The target is a bacterial HTH cro/C1-type domain-containing protein.

Target sequence: MGIKVCLEDVLKKRGMTSKELCKLVNITEANLSVLRSGKAKGVRFHTINRICYYLDCDVGDILKFDGNLEEEDDHET

Starting nanobody, numbered sequentially along the chain: QLQLVESGGGLVQAGGSMRLSCAASRNYEFLAMGWHRQAPGKQRELVAKIVLELTYYADSVKGRFTISRDNTKNTVYLQMNSLKVEDTAVYYCAAVLAENQRLYWGQGTQVTVSS

Structure prediction before any mutation:
């Protein structure tokens, strides 16, 4: 997948629920679920800033790289 | 409208203690409240904050400083123990207002730790 939002460990460490985080950041749980699945094509810096602020963590705690490069559309033909 | 007023700063000897207070001008609902500090020539840094009922501390102050709120959640405190010269800074109260989710700052209070 390349990069995804990983919140499980940080939420557990802080004792905060995903519902509470969504209220603080002002996003839906559905939107957060898409981000956590790695299926979102982007995330606003504003959203990352607020997630990190309320969970008191760095970007590297919530954005994880899995070592893969996502394939781009093939335009060689 | 919203005013955050710090008090309790001043001069203290190393190893001593001091308590800072910050009161909001009216009863507001806050998503977060906390303290930052800025030493001369340095960037402002987080010291401690409360988000909902959860507390967070900078590594440099863990075990020495304690953040708390009064029962009304309108006043936030910073108890500073075992003070060091490197704790010398202007301390700023900060709060996130639930109504608009914006971060507000107090005017700051000077804390000076002498050796």
């Amino acid at each position: 997948m390349g990069i995804k939002v990983c919140l499980e460990d940080v939420l557990k460490k802080r004792g905060m629920t995903s519902k509470e985080l969504c209220k603080l950041v002002n996003i839906t749980e559905a939107n957060l679920s898409v981000l956590r699945s790695g299926k979102a094509k982007g995330v606003r810096f504003h959203t990352i800033n607020r997630i990190c602020y309320y969970l008191d963590c760095d970007v590297g705690d919530i954005l994880k790289f899995d070592g893969n490069l996502e394939e781009e559309d093939d335009h060689e033909t | 409208q919203l005013q955050l007023v710090e008090s309790g700063g001043g001069l203290v000897q190393a190893g001593g203690s001091m308590r800072l207070s910050c009161a909001a001008s009216r009863n507001y609902e806050f998503l977060a409240m906390g303290w930052h500090r800025q030493a001369p020539g340095k960037q402002r840094e987080l010291v401690a904050k409360i988000v909902l009922e959860l507390t967070y501390y900078a590594d440099s102050v863990k075990g020495r400083f304690t953040i708390s709120r009064d029962n009304t959640k309108n006043t936030v405190y910073l108890q500073m123990n075992s003070l060091k010269v490197e704790d010398t800074a202007v301390y700023y109260c900060a709060a996130v207002l639930a109504e608009n989710q914006r971060l507000y700052w107090g005017q700051g209070t000077q804390v000076t730790v002498s050796s």

All structures and binding effects here are computed rather than measured, and may be mistaken.

The first round makes V51L in the binder's CDR2, where Val51 rests against target Tyr54. With leucine, predicted association is disfavored relative to the starting design, which remains the incumbent. The variant cannot be placed reliably on the target, perhaps because the longer, differently branched side chain fits poorly beside Tyr54.

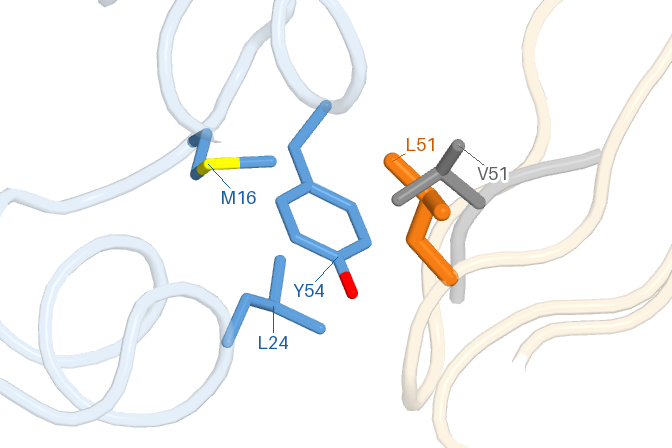
V51L, with the old side chain in gray, the new one in orange, and target Met16, Leu24 and Tyr54 in blue. Only one of the repeated predictions is pictured each time, with dashes for its possible hydrogen bonds; the text counts only contacts that most of the models share.

Round two tries A32Y in CDR1, where the alanine touches target Tyr53. Swapped into the incumbent, it is predicted to impair binding severely. No dependable complex emerges, but I suspect that a space suited to a methyl group cannot take a phenol ring.

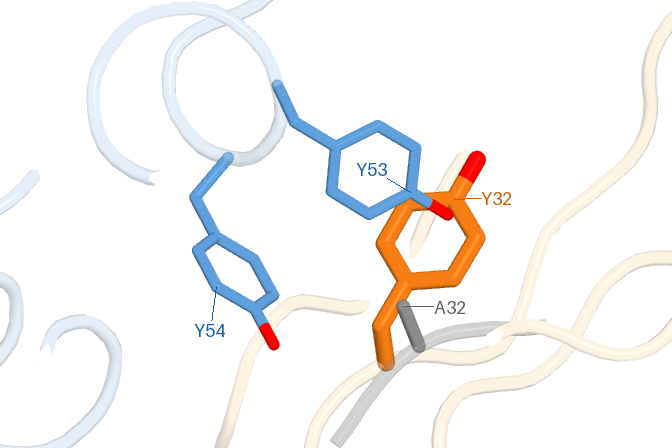
A32Y beside target Tyr53 and Tyr54.

Next is Y56W in CDR2. Binder Tyr56 lies against target Arg14 and Asp56 and hydrogen-bonds to the backbone of target Tyr54. Under this variant, the interaction is expected to be strongly disfavored. Its binding geometry is uncertain, though the indole may simply be too broad for the site.

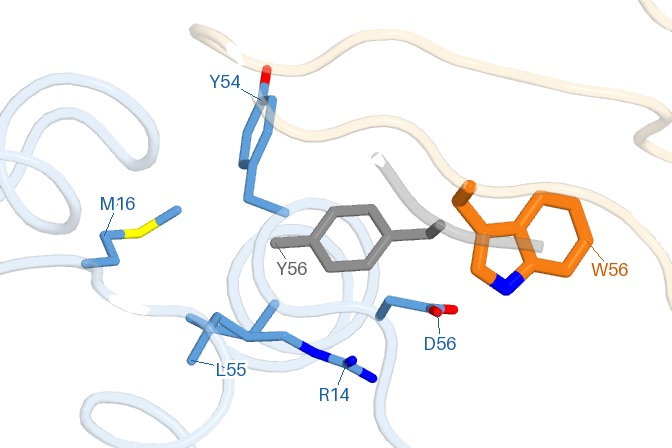
Y56W with target Arg14, Tyr54 and Asp56.

Round four pairs Y56F, at that same tyrosine, with L103M in CDR3, where the leucine only grazes target Tyr53. With both edits made, predicted binding improves, and the pair becomes the incumbent. Phe56 gives up the hydrogen bond but stays against target Arg14 and Asp56, while Met103 settles onto target Tyr53. The hydroxyl seems dispensable, and flexible methionine may reach the target's ring more easily, but neither edit can be credited alone.

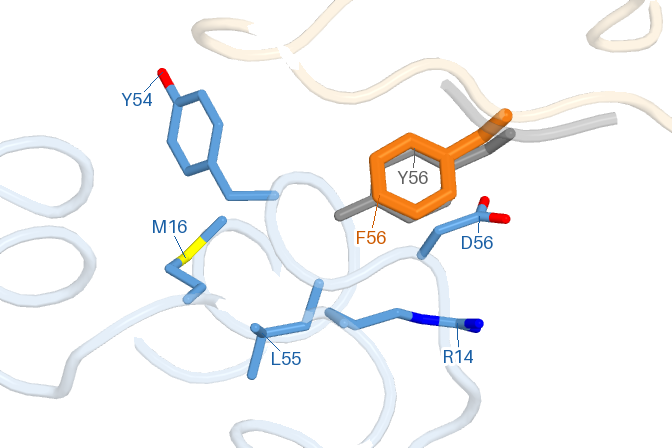
Y56F with target Arg14, Tyr54 and Asp56.

K49Y follows, in CDR2. Binder Lys49 touches target Tyr53 and Asp56, hydrogen-bonding to the backbone of the former and forming a salt bridge with the latter. For the binder carrying tyrosine, modelled association is heavily disfavored relative to the incumbent. There is no trustworthy structure to inspect, but a rigid, neutral ring is presumably a poor substitute for a flexible chain delivering positive charge.

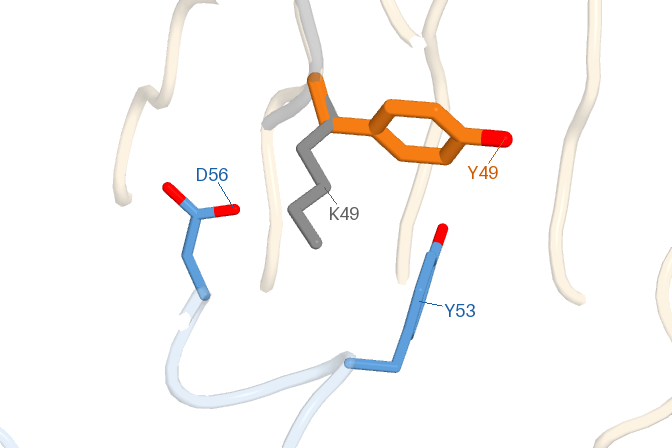
K49Y laid onto the earlier design's pose, beside target Tyr53 and Asp56.

Round six combines L52F and M103R. In CDR2, Leu52 contacts Glu20 and Leu24 on a target helix, while Met103 meets target Tyr53. Together the edits are predicted to impair binding badly, and they leave the binder's placement unresolved. Extra bulk at 52 or charge at 103 could be responsible, and this round cannot separate them.

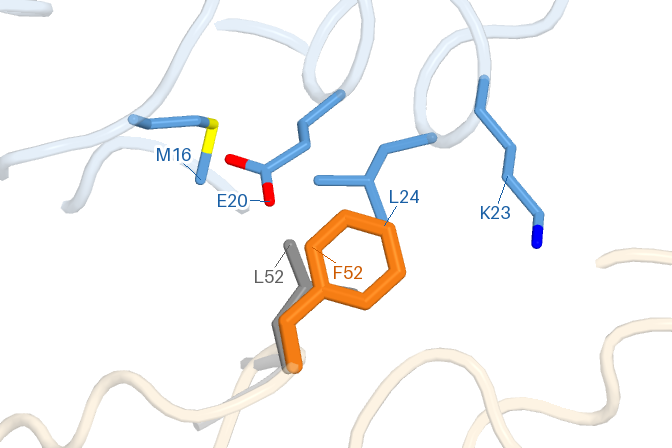
L52F with target Met16, Glu20, Lys23 and Leu24.

A32D returns to the binder alanine beside target Tyr53. With aspartate there, the computed interaction is strongly disfavored. Asp32 hydrogen-bonds to target Tyr53 and touches both it and Tyr54, but binder Lys49 loses its salt bridge and its packing against target Tyr53 and Asp56. Burying a carboxylate and disturbing the lysine probably cost more than the new bond repays.

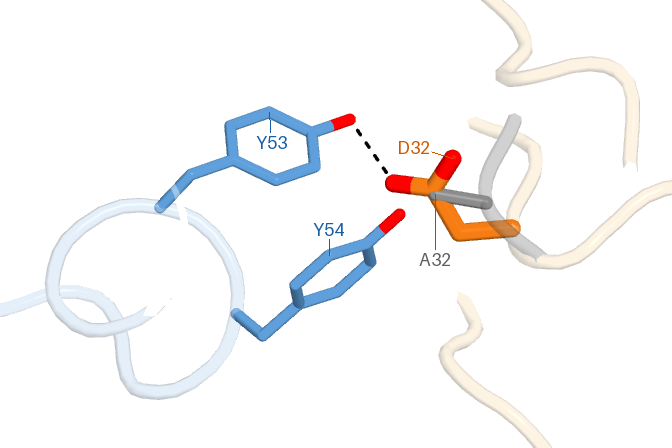
A32D beside target Tyr53 and Tyr54.

Round eight makes F56W, replacing the phenylalanine that lies against target Arg14 and Asp56. If this edit were made, binding would be expected to suffer greatly. Trp56 touches and hydrogen-bonds to target Asp56 but loses Arg14. As in round three, a single six-membered ring seems to fit better than an indole.

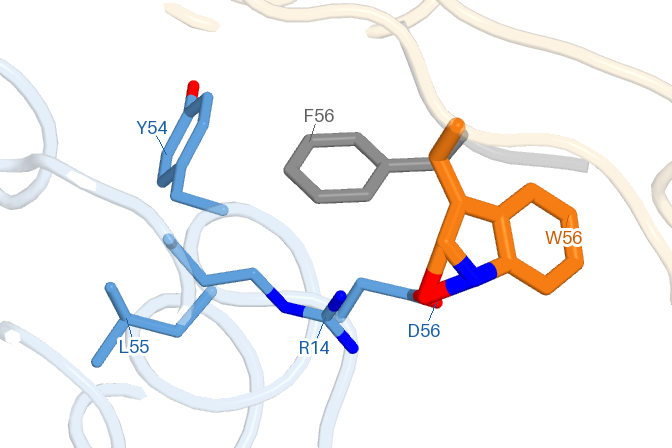
F56W with target Arg14, Tyr54, Leu55 and Asp56.

Q101F moves to CDR3, where Gln101 touches target Asn26 and hydrogen-bonds through its own backbone to target Arg50. For this binder, predicted association is favored over the incumbent, and the edit is carried forward. Phe101 keeps the Asn26 contact without the hydrogen bond, and binder Leu52 now also reaches target Met16. The ring may offer a broader packing surface that is easier to desolvate than an amide.

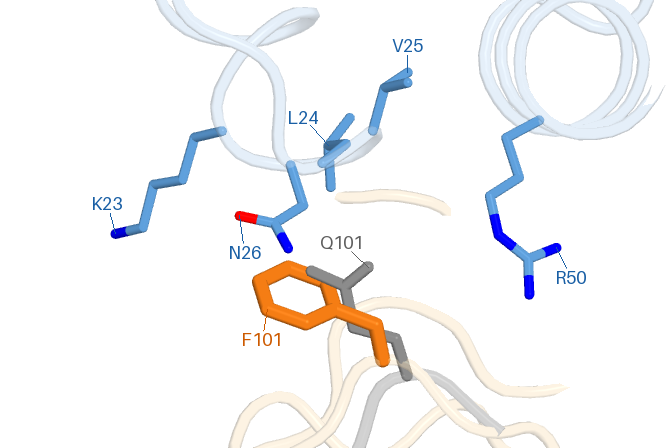
Q101F with target Lys23, Leu24, Asn26 and Arg50.

Round ten, E53R, reverses the charge of a CDR2 glutamate that has no persistent contact with the target. Introduced into the incumbent, it boosts predicted binding and is kept. Arg53 forms a salt bridge with target Glu20 and hydrogen-bonds to the backbone of target Gly15. The likely gain is electrostatic, with a long cation replacing an acid near another acid.

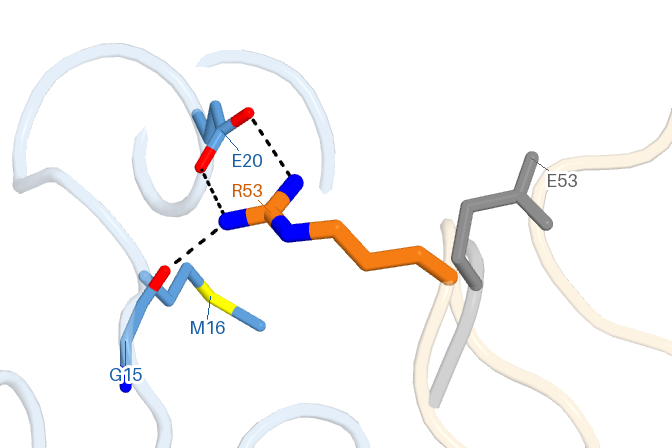
E53R with target Gly15, Met16 and Glu20.

F56R then puts a charge in place of the ring that contacts target Arg14 and Asp56. Under this variant, the interaction is predicted to be disfavored. Arg56 forms a salt bridge with target Asp56 but loses Arg14, and binder Lys49 loses both its packing and its bridge to that aspartate. Although binder Val51 picks up target Leu24, the edit appears to trade one ion pair for another while sacrificing aromatic packing.

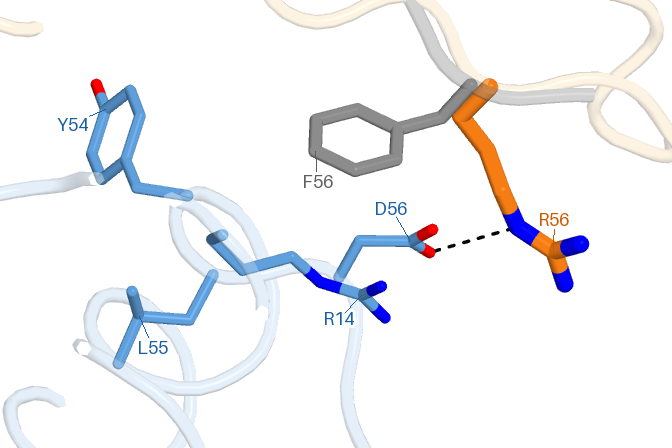
F56R with target Arg14, Tyr54, Leu55 and Asp56.

Round twelve tries K49W, at the lysine that engages target Tyr53 and Asp56. With tryptophan in place, modelled binding is severely compromised. The complex has no well-defined arrangement, as with tyrosine here, which suggests that the site needs lysine's charge, its slender shape, or both.

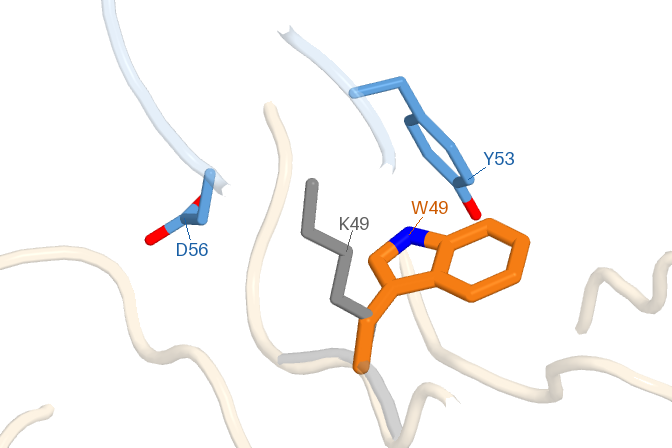
K49W laid onto the earlier design's pose, beside target Tyr53 and Asp56.

V51I adds a carbon to the valine resting on target Tyr54. For the binder carrying it, predicted association is about on par with the incumbent, so valine stays. Ile51 touches target Leu24 and Tyr53 as well as Tyr54, with no evident benefit from the wider contact. Unlike leucine, it retains valine's β-branch, which may be why it is tolerated.

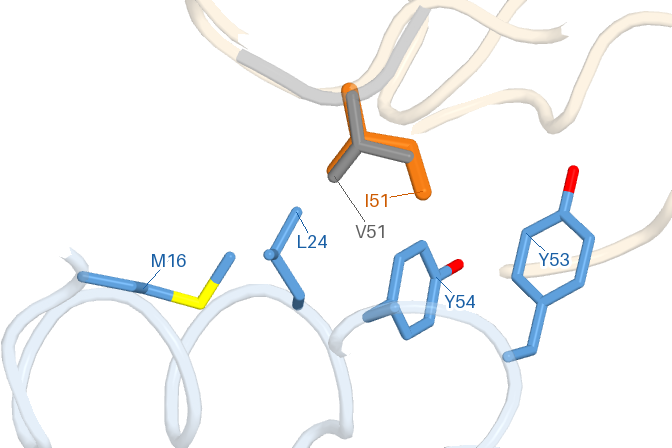
V51I with target Met16, Leu24, Tyr53 and Tyr54.

Round fourteen, F101Q, restores glutamine where the phenylalanine meets target Asn26. Swapped into the incumbent, which now carries Arg53, it sharply impairs computed binding. The backbone hydrogen bond to target Arg50 returns, and binder Val51 and Val96 gain target Leu24 and Tyr53, respectively. Meanwhile, binder Leu54 shifts from target Arg14 to Met16, which binder Leu52 no longer reaches. These exchanges hardly explain so large a drop, but the direction agrees with round nine.

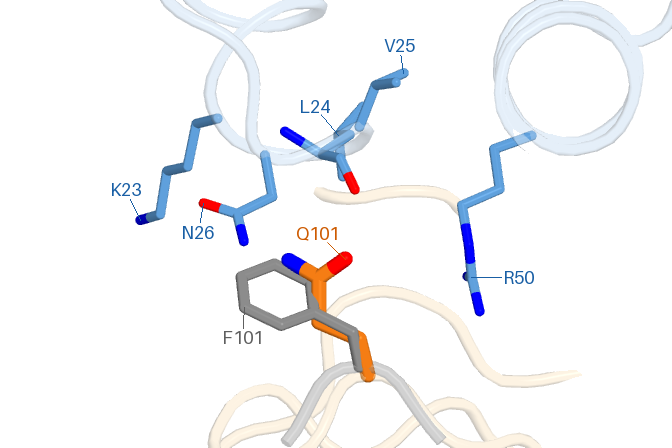
F101Q with target Lys23, Leu24, Asn26 and Arg50.

L54R changes the CDR2 leucine that leans on target Arg14 in the incumbent. Under this variant, the interaction is expected to be disfavored. Arg54 hydrogen-bonds to the target backbone at Arg14 and Gly15, touches Met16 and forms a salt bridge with Glu20, while binder Val51 gains target Leu24. However, binder Arg53 loses its bond to Gly15, and binder Leu52 loses Met16. My reading is that the new arginine competes for partners its neighbors already serve.

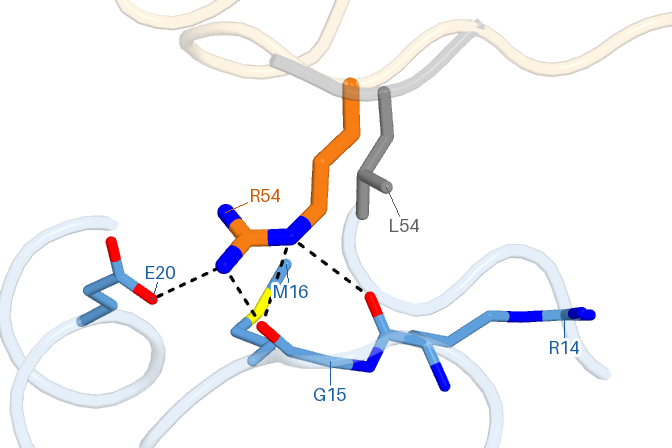
L54R with target Arg14, Gly15, Met16 and Glu20.

Round sixteen makes V51M, again at the valine against target Tyr54. If methionine were placed here, binding would be predicted to weaken greatly. Met51 keeps that contact, binder Leu54 gains target Met16, and the Phe101 backbone bonds to target Arg50. Yet binder Ala32 comes away from target Tyr53, and Lys49 loses its packing and salt bridge with target Asp56. The long, unbranched side chain plausibly pushes this part of the interface out of register.

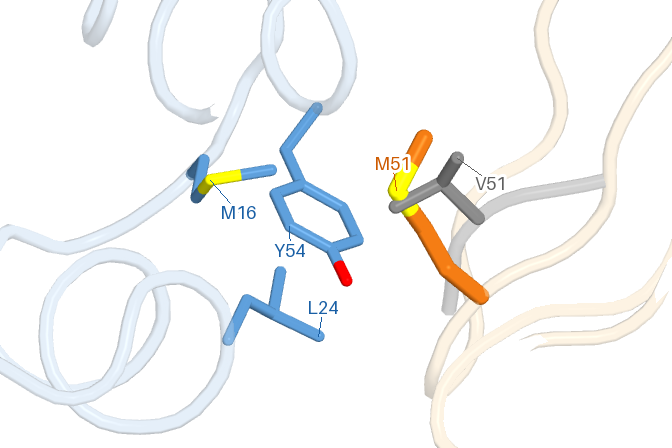
V51M with target Met16, Leu24 and Tyr54.

The best design overall carries Y56F, L103M, Q101F and E53R. It is predicted to bind far better than the start, and its interface is modelled with confidence.

Its sequence: QLQLVESGGGLVQAGGSMRLSCAASRNYEFLAMGWHRQAPGKQRELVAKIVLRLTFYADSVKGRFTISRDNTKNTVYLQMNSLKVEDTAVYYCAAVLAENFRMYWGQGTQVTVSS

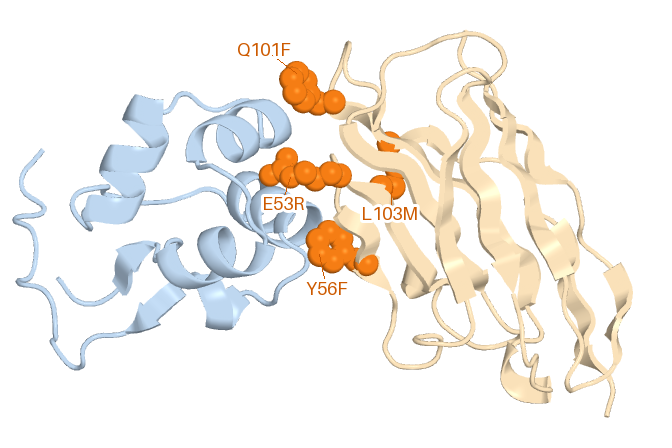
The whole final complex, with the target in pale blue, the binder in pale orange and the side chains that differ from the start as orange spheres.

Against this target, the predictions favor an interface carried mainly by CDR2, with Lys49 paired to target Asp56 and Arg53 to target Glu20. Around target Tyr53 and Tyr54 they prefer a close fit: a small alanine at binder position 32 and a β-branched valine or isoleucine at 51. Binder leucines at 31, 52 and 54 supply nonpolar contact across target Leu24, Met16 and Arg14, although position 31 is never varied. Phenylalanine is favored at 101, beside target Asn26, and Phe56 and Met103 are favored as a pair, the ring against target Arg14 and Asp56 and the methionine against target Tyr53.

The same predictions argue against aromatics at binder position 49, bulk or negative charge at 32, leucine or methionine at 51, tryptophan at 56, and arginine at 54 or 56. They favor a new polar contact when it reaches an available partner and leaves the existing ones intact, particularly the salt bridge from binder Lys49 to target Asp56.